# Reading a nanobody interface on an ArsR-type protein

The starting design is a 125-residue nanobody that grips its target with two loops, CDR2 and CDR3. The target is an HTH ArsR-type domain-containing protein from Actinomycetes, and the sequence here may be just one domain of it. All structures and binding outcomes below come from computation, and none has been measured.

Target: MDAARLAQILSALGSEPRLRIIASLETESTHVSELARRLGMSRPLLYQHLNRLEAARLIESGLEQLGESRVRKHYWVAPFQLEITPDHIVRLINQE

Starting nanobody: QVQLVESGGGSVQAGGSLRLSCAASGSTDSIQVMGWFRQAPGKEREGVAALVTISGSTYYANSVKGRFTVSLDNAKNTVYLQMNSLKPEDTALYYCAASDIIRGSMLSPEYYAYWGQGTQVTVSA

In silico complex, binder last:
Amino acid sequence: MDAARLAQILSALGSEPRLRIIASLETESTHVSELARRLGMSRPLLYQHLNRLEAARLIESGLEQLGESRVRKHYWVAPFQLEITPDHIVRLINQE
Amino acid sequence: QVQLVESGGGSVQAGGSLRLSCAASGSTDSIQVMGWFRQAPGKEREGVAALVTISGSTYYANSVKGRFTVSLDNAKNTVYLQMNSLKPEDTALYYCAASDIIRGSMLSPEYYAYWGQGTQVTVSA
Repeated sequence: MDAARLAQILSALGSEPRLRIIASLETESTHVSELARRLGMSRPLLYQHLNRLEAARLIESGLEQLGESRVRKHYWVAPFQLEITPDHIVRLINQE
Repeated sequence: QVQLVESGGGSVQAGGSLRLSCAASGSTDSIQVMGWFRQAPGKEREGVAALVTISGSTYYANSVKGRFTVSLDNAKNTVYLQMNSLKPEDTALYYCAASDIIRGSMLSPEYYAYWGQGTQVTVSA
């Protein structure tokens, strides 16, 4: 991981709503309608947050088959682990 | 209700390759994640690779990235682990595991409900 990637991850995580989304999905992955219900969030706002998390690769999605012709987008948390200390940042910057 | 059977383990020299298989049977429709784990003598069981069945998305431990590949044959309910560029430190008992829940912690063994008996992989220097 380099400094640009760390900054991308921190930017995506730097939102209380997005932390709540991650916590809800890690407890039980689901689709947008249910996630909106759990969080009391409008769908447009929720999609904005999901897009930011997915662009940072902190969550992922796939199409869930509901019947013969119906699919639904299912979201889950992708594995990630961060170490954030002053020494770690020095090491990342010095690696170039 | 889910049974997992591994095969394909064996002995190989460092730099060699092996392919493990894990056949799933029983109530397999509920399976959302298939994982590979390994345990060396005196060490804790650790996650190696995982695959999310609805998307084919794969995840790897840092120690095996670029060397190991997990894949799924849905028609046969069989997950594979292709292990290339093997090192003596890869020597372990390898387990297949399955979960009906997708979690970001999918390389942690604690969230897996179903386990195989394991297949031994031995890599000599």

Numbering runs sequentially along each chain, without an antibody scheme. The nanobody's Val52, Ile54 and Ser55 in CDR2, along with Ile102 in CDR3, gather around Trp76 on a target strand, and Ile54 also touches the target's His74. The nanobody's Ser57 and Tyr59 both hydrogen-bond to the target's Glu60. Tyr59 also bonds to Trp76 and lies against the target's Glu60, Ala78 and Pro79.

In CDR3, Gly104 and Ser105 hydrogen-bond to Glu26 at the end of a target helix. Gly104 also pairs backbone to backbone with the target's Val77, while the neighboring Met106 rests on Pro79.

Every substitution is made in the nanobody, and each mutant is built on and compared with the running best, initially the starting design.

## 1. Ile102→Pro

The Ile102→Pro mutant's predicted affinity for the target decreases. Like isoleucine, proline packs on the target's Trp76, and its backbone adds hydrogen bonds to the target's Ser29 and His74. The whole nanobody shifts, however. Its Gln32, Ser55 and Ser57 find new contacts, while Ile54 leaves His74, Ser55 leaves Trp76 and Tyr59 loses its bond to Glu60.

Proline restricts the backbone, which may force a less favorable fit across both loops. New hydrogen bonds always have to be weighed against what they displace. Ile102 stays.

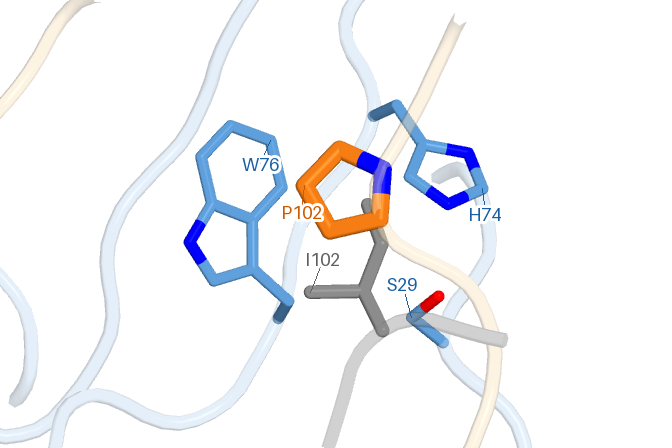
Ile102→Pro beside the target's Ser29, His74 and Trp76, with the old side chain gray, the new one orange and target residues blue. Each close-up shows one of several predicted models, with close polar atoms joined by dashes; the discussion ignores those that don't recur across predictions.

## 2. Ile54→Met and Arg103→Tyr

What Ile54→Met and Arg103→Tyr together do to predicted binding is weaken it sharply. The mutant has no reliable docked arrangement, so its contacts cannot be read. Beforehand, Ile54 packs on the target's His74 and Trp76, and Arg103 only grazes the target's Glu26, Thr27 and Val77.

The pair trades a compact, branched side chain for a flexible one and removes a positive charge near an acidic patch. Either could hurt, and this mutant cannot separate them. Neither is kept.

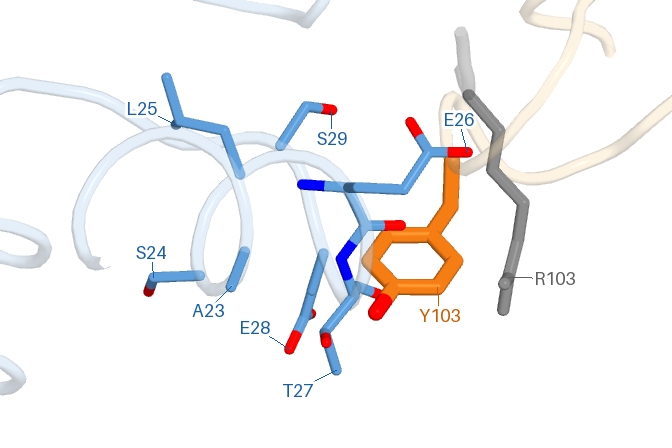
Arg103→Tyr, overlaid on the earlier design's pose, with the target's Ala23 through Ser29.

## 3. Tyr59→Arg

Tyr59→Arg makes predicted binding much weaker. Tyrosine hydrogen-bonds to the target's Glu60 and Trp76 and lies against Ala78 and Pro79, whereas the arginine mutant finds no dependable pose. Arginine might seem a natural partner for Glu60, but it lacks the aromatic ring that rests on the target's loop. Charge apparently cannot replace that fit, and Tyr59 stays.

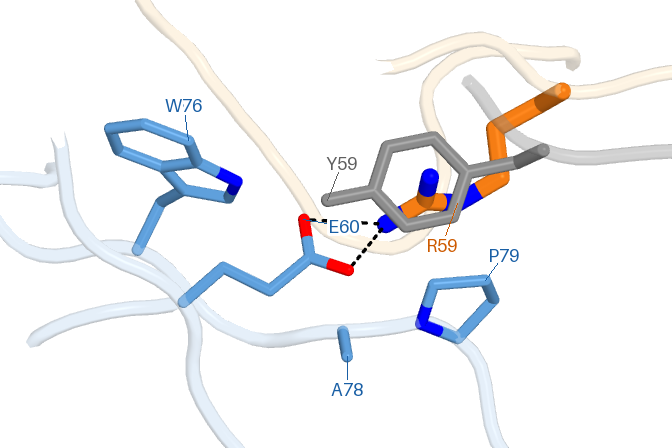
Tyr59→Arg with the target's Glu60, Trp76, Ala78 and Pro79.

## 4. Tyr59→Ser

As long as Tyr59→Ser is included, the nanobody is expected to fall far short of the running best. Again, no trustworthy complex emerges. Serine keeps a hydroxyl, but holds it too close to the backbone to stand in for tyrosine's, and it offers little surface to the target's Pro79. With both a long and a short replacement faring badly, the ring itself looks important. The substitution is dropped.

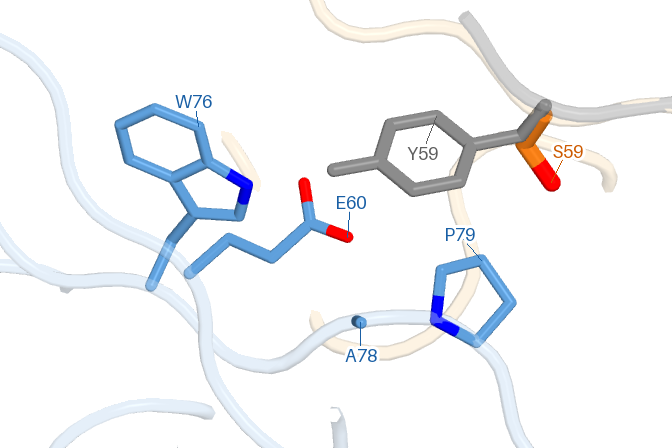
Tyr59→Ser, overlaid on the earlier design's pose, near the target's Glu60, Trp76, Ala78 and Pro79.

## 5. Gly104→Ala

Applied to the running best, Gly104→Ala is roughly binding-neutral in the prediction. Alanine keeps the backbone hydrogen bond to the target's Glu26, and packs on the target's Val77 where glycine paired with its backbone. Nearby, the nanobody's Ser105 loses its bonds to Glu26 and Met106 comes off Pro79.

There seems to be room for a small side chain here, with the new packing perhaps offsetting the losses. Without a clear gain, the running best keeps Gly104.

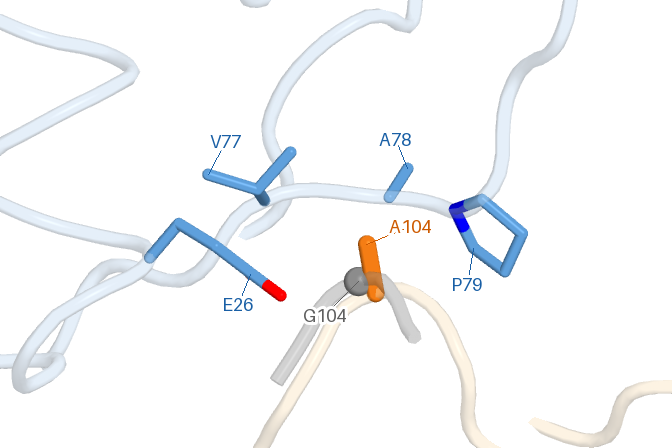
Gly104→Ala next to the target's Glu26, Val77, Ala78 and Pro79.

## 6. Ser55→Leu

From what the model says, Ser55→Leu likely diminishes binding severely. Serine sits against the target's Trp76, and with leucine the nanobody cannot be placed with confidence. A greasy side chain beside a tryptophan often helps, but only if it fits. Leucine may crowd a spot that the nanobody's Val52 and Ile54 already help fill. Ser55 is retained.

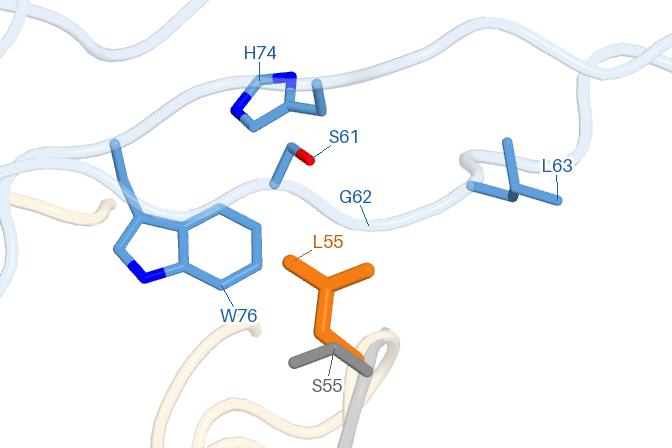
Ser55→Leu, overlaid on the earlier design's pose, with the target's Ser61, Gly62, Leu63, His74 and Trp76.

## 7. Tyr59→Arg and Ser105→Asn

With Tyr59→Arg and Ser105→Asn, the mutant's computed affinity drops steeply. No convincing pose remains to show what replaces Tyr59's contacts around the target's Glu60 and Pro79, or Ser105's bonds to the target's Glu26. Tyr59→Arg does similar damage alone, so we learn only that Asn105 does not rescue it. Both are discarded.

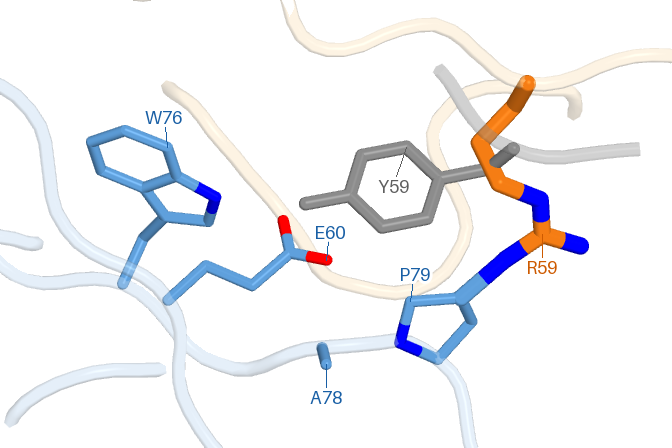
The Tyr59→Arg substitution of this pair, with the target's Glu60, Trp76, Ala78 and Pro79.

## 8. Arg103→His

What Arg103→His does to modelled binding is weaken it greatly. The mutant has no well-defined pose, although arginine only brushes the target's Glu26, Thr27 and Val77 in the running best.

Those slight contacts do not explain so large a loss. One possibility is that arginine's reach and charge suit the region around the target's Glu26 and Glu28, whereas histidine is shorter and mostly neutral. The tyrosine in mutant 2 would lack that charge too. Arg103 stays.

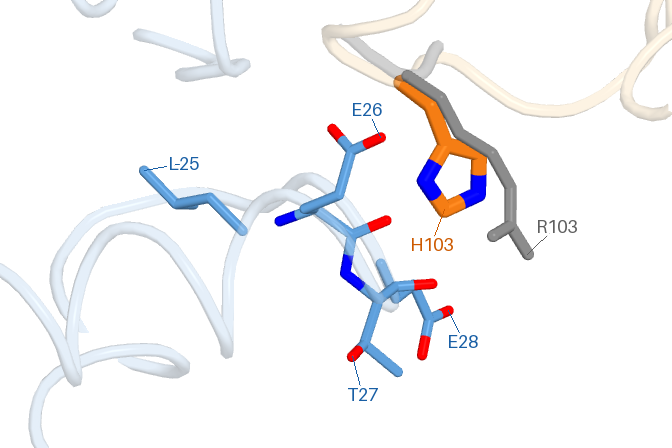
Arg103→His, overlaid on the earlier design's pose, beside the target's Leu25, Glu26, Thr27 and Glu28.

## 9. Gly104→Ser and Tyr111→Asn

Gly104→Ser with Tyr111→Asn makes predicted binding stronger. Ser104 keeps the backbone hydrogen bond to the target's Glu26 and adds another through its hydroxyl. Like alanine, it packs on the target's Val77 in place of the backbone pairing, and the nanobody's Ser105 lets go of Glu26. Position 111 has no lasting target contact as either residue.

A small hydrogen-bond donor beside a carboxylate is a plausible source of the gain, but an indirect effect of Asn111 cannot be excluded. Both substitutions enter the running best.

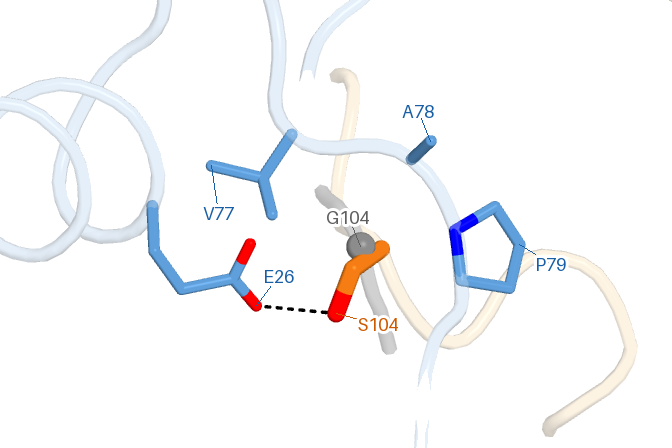
Gly104→Ser with the target's Glu26, Val77, Ala78 and Pro79.

## 10. Ser104→Val

As long as Ser104→Val is included, the nanobody is predicted to underperform the running best by a wide margin. Serine bonds to the target's Glu26 and touches its Val77, but valine yields no credible complex. Losing the hydroxyl is probably only part of the cause, since glycine and alanine both dock without one. Valine branches right next to the backbone and may be too wide for this space. Ser104 remains.

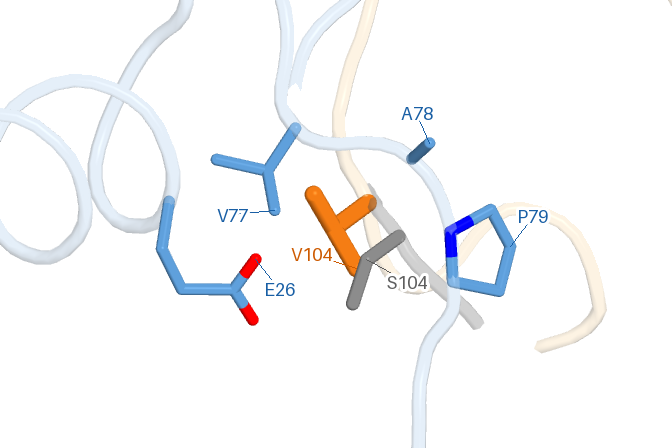
Ser104→Val near the target's Glu26, Val77, Ala78 and Pro79.

## 11. Ser57→Gln and Tyr59→Lys

Applied to the running best, Ser57→Gln with Tyr59→Lys strongly disfavors predicted binding. Ser57 by now scarcely touches the target, and the longer glutamine hydrogen-bonds to the target's Glu60. Lysine, however, makes no steady contact, giving up tyrosine's bonds to Glu60 and Trp76 and its packing on Glu60 and Pro79.

The nanobody's Gln32, Ile101 and Ile102 gain contacts with the target's Glu64, Glu28 and Ser29, respectively, yet these do not compensate. Earlier mutants point to the missing tyrosine as the likely cause, though Gln57 is not tested alone. Neither is carried forward.

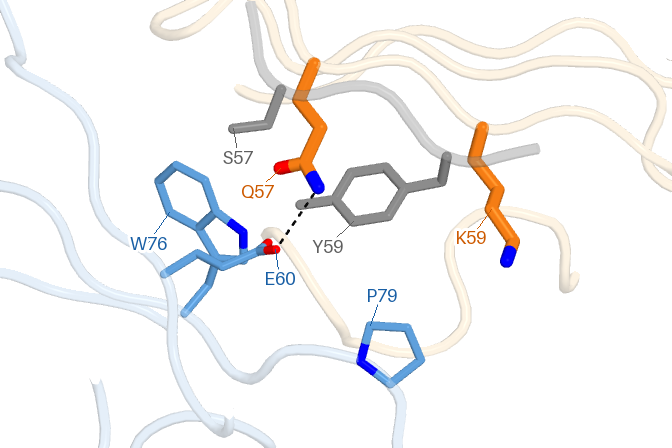
Tyr59→Lys and Ser57→Gln with the target's Glu60, Trp76 and Pro79.

## 12. Gln32→Leu

From what the model says, Gln32→Leu likely enhances binding. Glutamine at this CDR1 position hardly reaches the target's His74, whereas leucine packs on both His74 and the target's Glu64. Even polar residues offer surfaces for packing, such as histidine's ring face and glutamate's carbon stem, and leucine appears to suit them.

Elsewhere, the nanobody's Ile54 gains contact with the target's Leu63, Ile101 packs on Glu28, and the Ile102 backbone bonds to Ser29, while Tyr59 stops packing on Glu60. The benefit may therefore be spread across all three loops. Leu32 joins the running best.

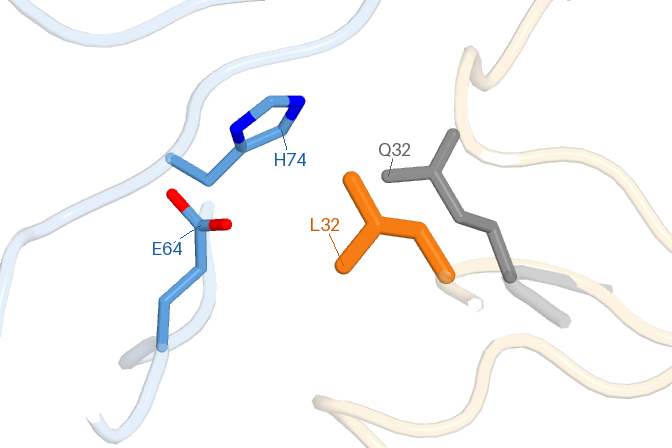
Gln32→Leu beside the target's Glu64 and His74.

## 13. Tyr59→Glu

The Tyr59→Glu mutant's predicted affinity falls drastically. Tyrosine's one remaining steady contact is with the target's Pro79, yet replacing it leaves the docking uncertain. Glutamate may be repelled by the target's Glu60, but positive and neutral replacements also fare badly. The simplest shared explanation is the loss of an aromatic ring against proline. Tyr59 is kept.

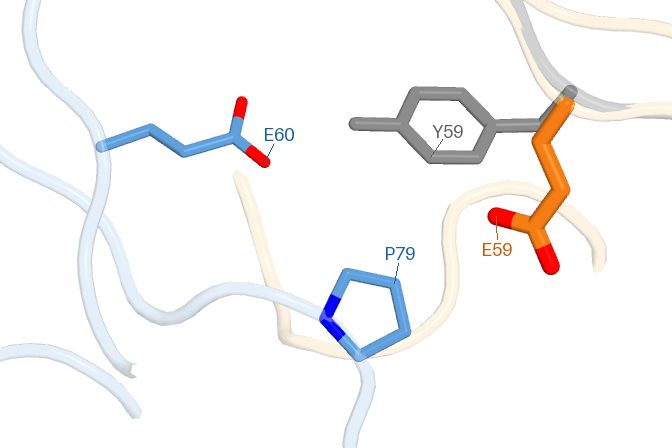
Tyr59→Glu, overlaid on the earlier design's pose, with the target's Glu60 and Pro79.

## 14. Asp100→Ser

What Asp100→Ser does to predicted binding is strengthen it. Neither residue makes a stable contact with the target from this CDR3 position, so contacts do not account for the gain. Removing a negative charge may ease the approach to a glutamate-rich surface, or serine may let the loop settle more comfortably. Ser100 is adopted into the running best.

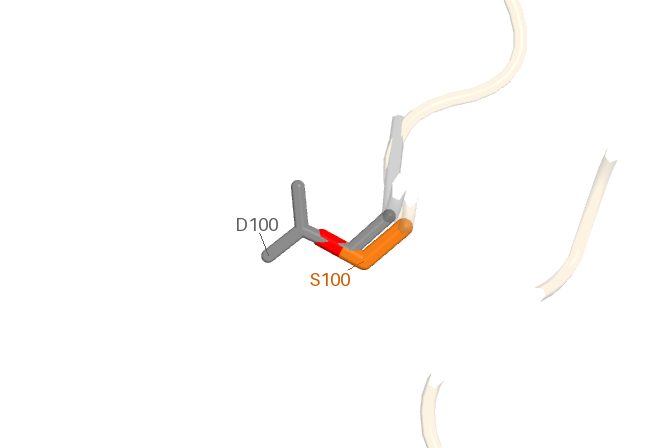
Asp100→Ser, with no target residue close enough to be drawn.

## 15. Ser104→Arg

Ser104→Arg makes computed binding far weaker. Arginine preserves the backbone hydrogen bond to the target's Glu26 and the packing on its Val77, but serine's side-chain bond to Glu26 is gone and no salt bridge replaces it. The nanobody's Leu32 also loses the target's Glu64. Taken with glycine, alanine and valine, this suggests that position 104 needs a small residue, however attractive a positive charge looks. Ser104 stays.

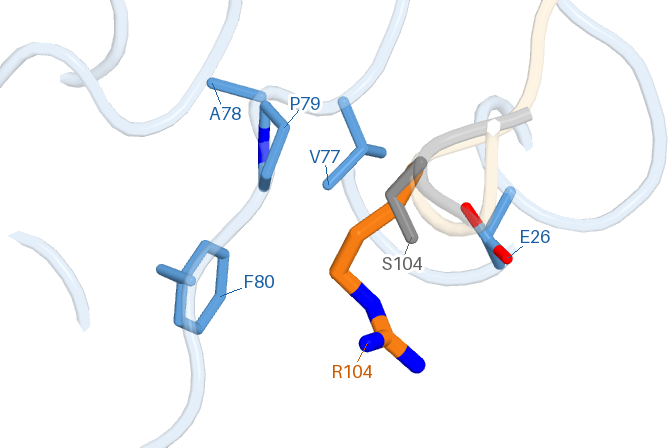
Ser104→Arg with the target's Glu26, Val77, Ala78, Pro79 and Phe80.

## 16. Ser105→Leu

As long as Ser105→Leu is included, the nanobody is expected to track the running best closely. Serine and leucine alike only skim the target's Glu26. Since the nanobody's Ser104 took over the side-chain bond to that glutamate, position 105 seems to sit at the margin of the interface, where extra bulk matters little. The running best keeps Ser105.

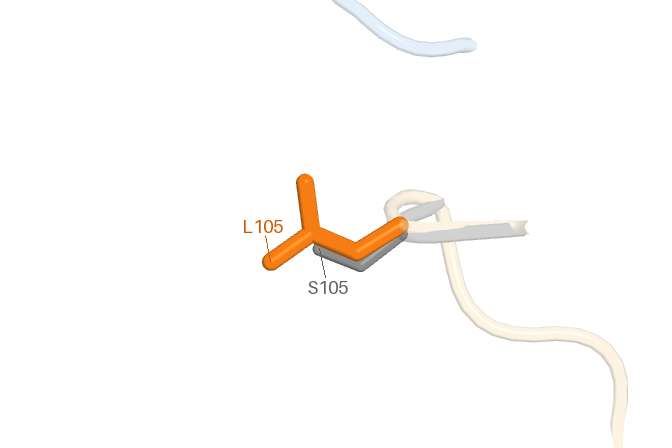
Ser105→Leu, with no target residue near enough to appear.

## 17. Ile101→Leu

Applied to the running best, Ile101→Leu disfavors binding in the model. Both residues pack on the target's Glu28, so the contacts give no clear reason. Isoleucine branches closer to the backbone, which may steady CDR3 or give a closer fit. Ile101 is retained.

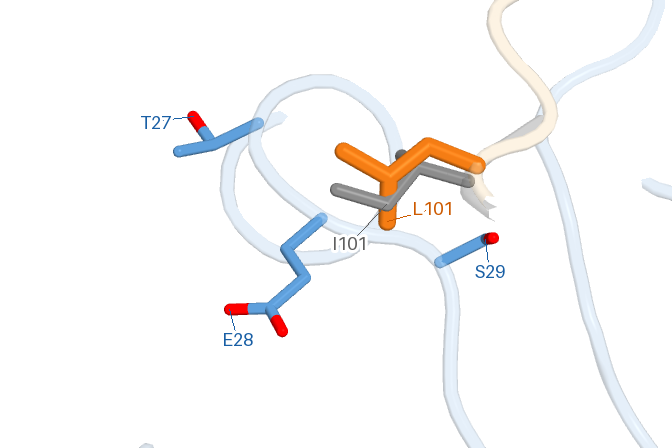
Ile101→Leu beside the target's Thr27, Glu28 and Ser29.

## The resulting design

The best design overall is mutant 14, which carries Gln32→Leu, Asp100→Ser, Gly104→Ser and Tyr111→Asn. It is predicted to bind far better than the starting nanobody, and its interface is modelled with confidence.

Final nanobody: QVQLVESGGGSVQAGGSLRLSCAASGSTDSILVMGWFRQAPGKEREGVAALVTISGSTYYANSVKGRFTVSLDNAKNTVYLQMNSLKPEDTALYYCAASSIIRSSMLSPENYAYWGQGTQVTVSA

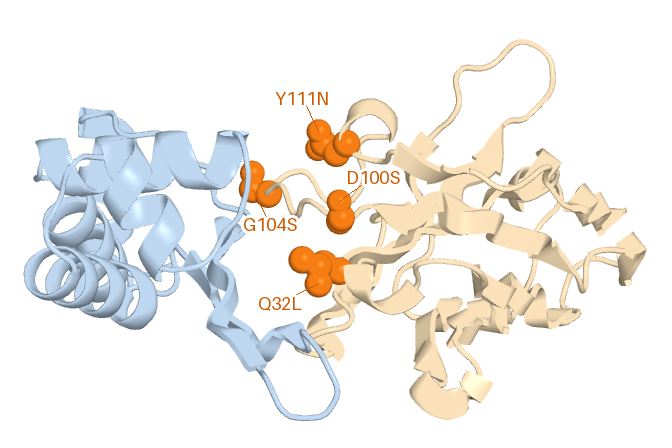
The whole final complex, with the target pale blue, the nanobody pale orange and side chains that differ from the start as orange spheres.

## What this target wants from a binder

The predictions favor close, largely nonpolar packing on the target's strands. The nanobody's Val52, Ile54, Ser55 and Ile102 surround Trp76, with Ile54 extending to the target's Gly62, Leu63 and His74. Leu32 covers Glu64 and His74, and Tyr59 supplies an aromatic ring against Pro79. Within this patch, the predictions argue against leucine at 55, proline at 102 and charged or small residues at 59.

At the target's helix end and adjoining loop, they favor precisely placed hydrogen bonds from CDR3. In the final design, Arg103 packs on the target's Glu26 and bonds to the backbone of Glu26 and Thr27, a role that histidine seems unable to fill. Position 104 does best with a small donor, serine, which bonds to Glu26 and touches Val77, while valine and arginine are disfavored. Isoleucine is preferred over leucine at 101, against the target's Glu28, and the Ile102 backbone bonds to its Ser29.

Away from direct contact, serine is favored over aspartate at 100, position 105 tolerates leucine, and Asn111's own contribution is unresolved. Although this surface is acidic, placing arginine or lysine at 59, or arginine at 104, is predicted to cost binding, which suggests that a side chain must fit before its charge can help.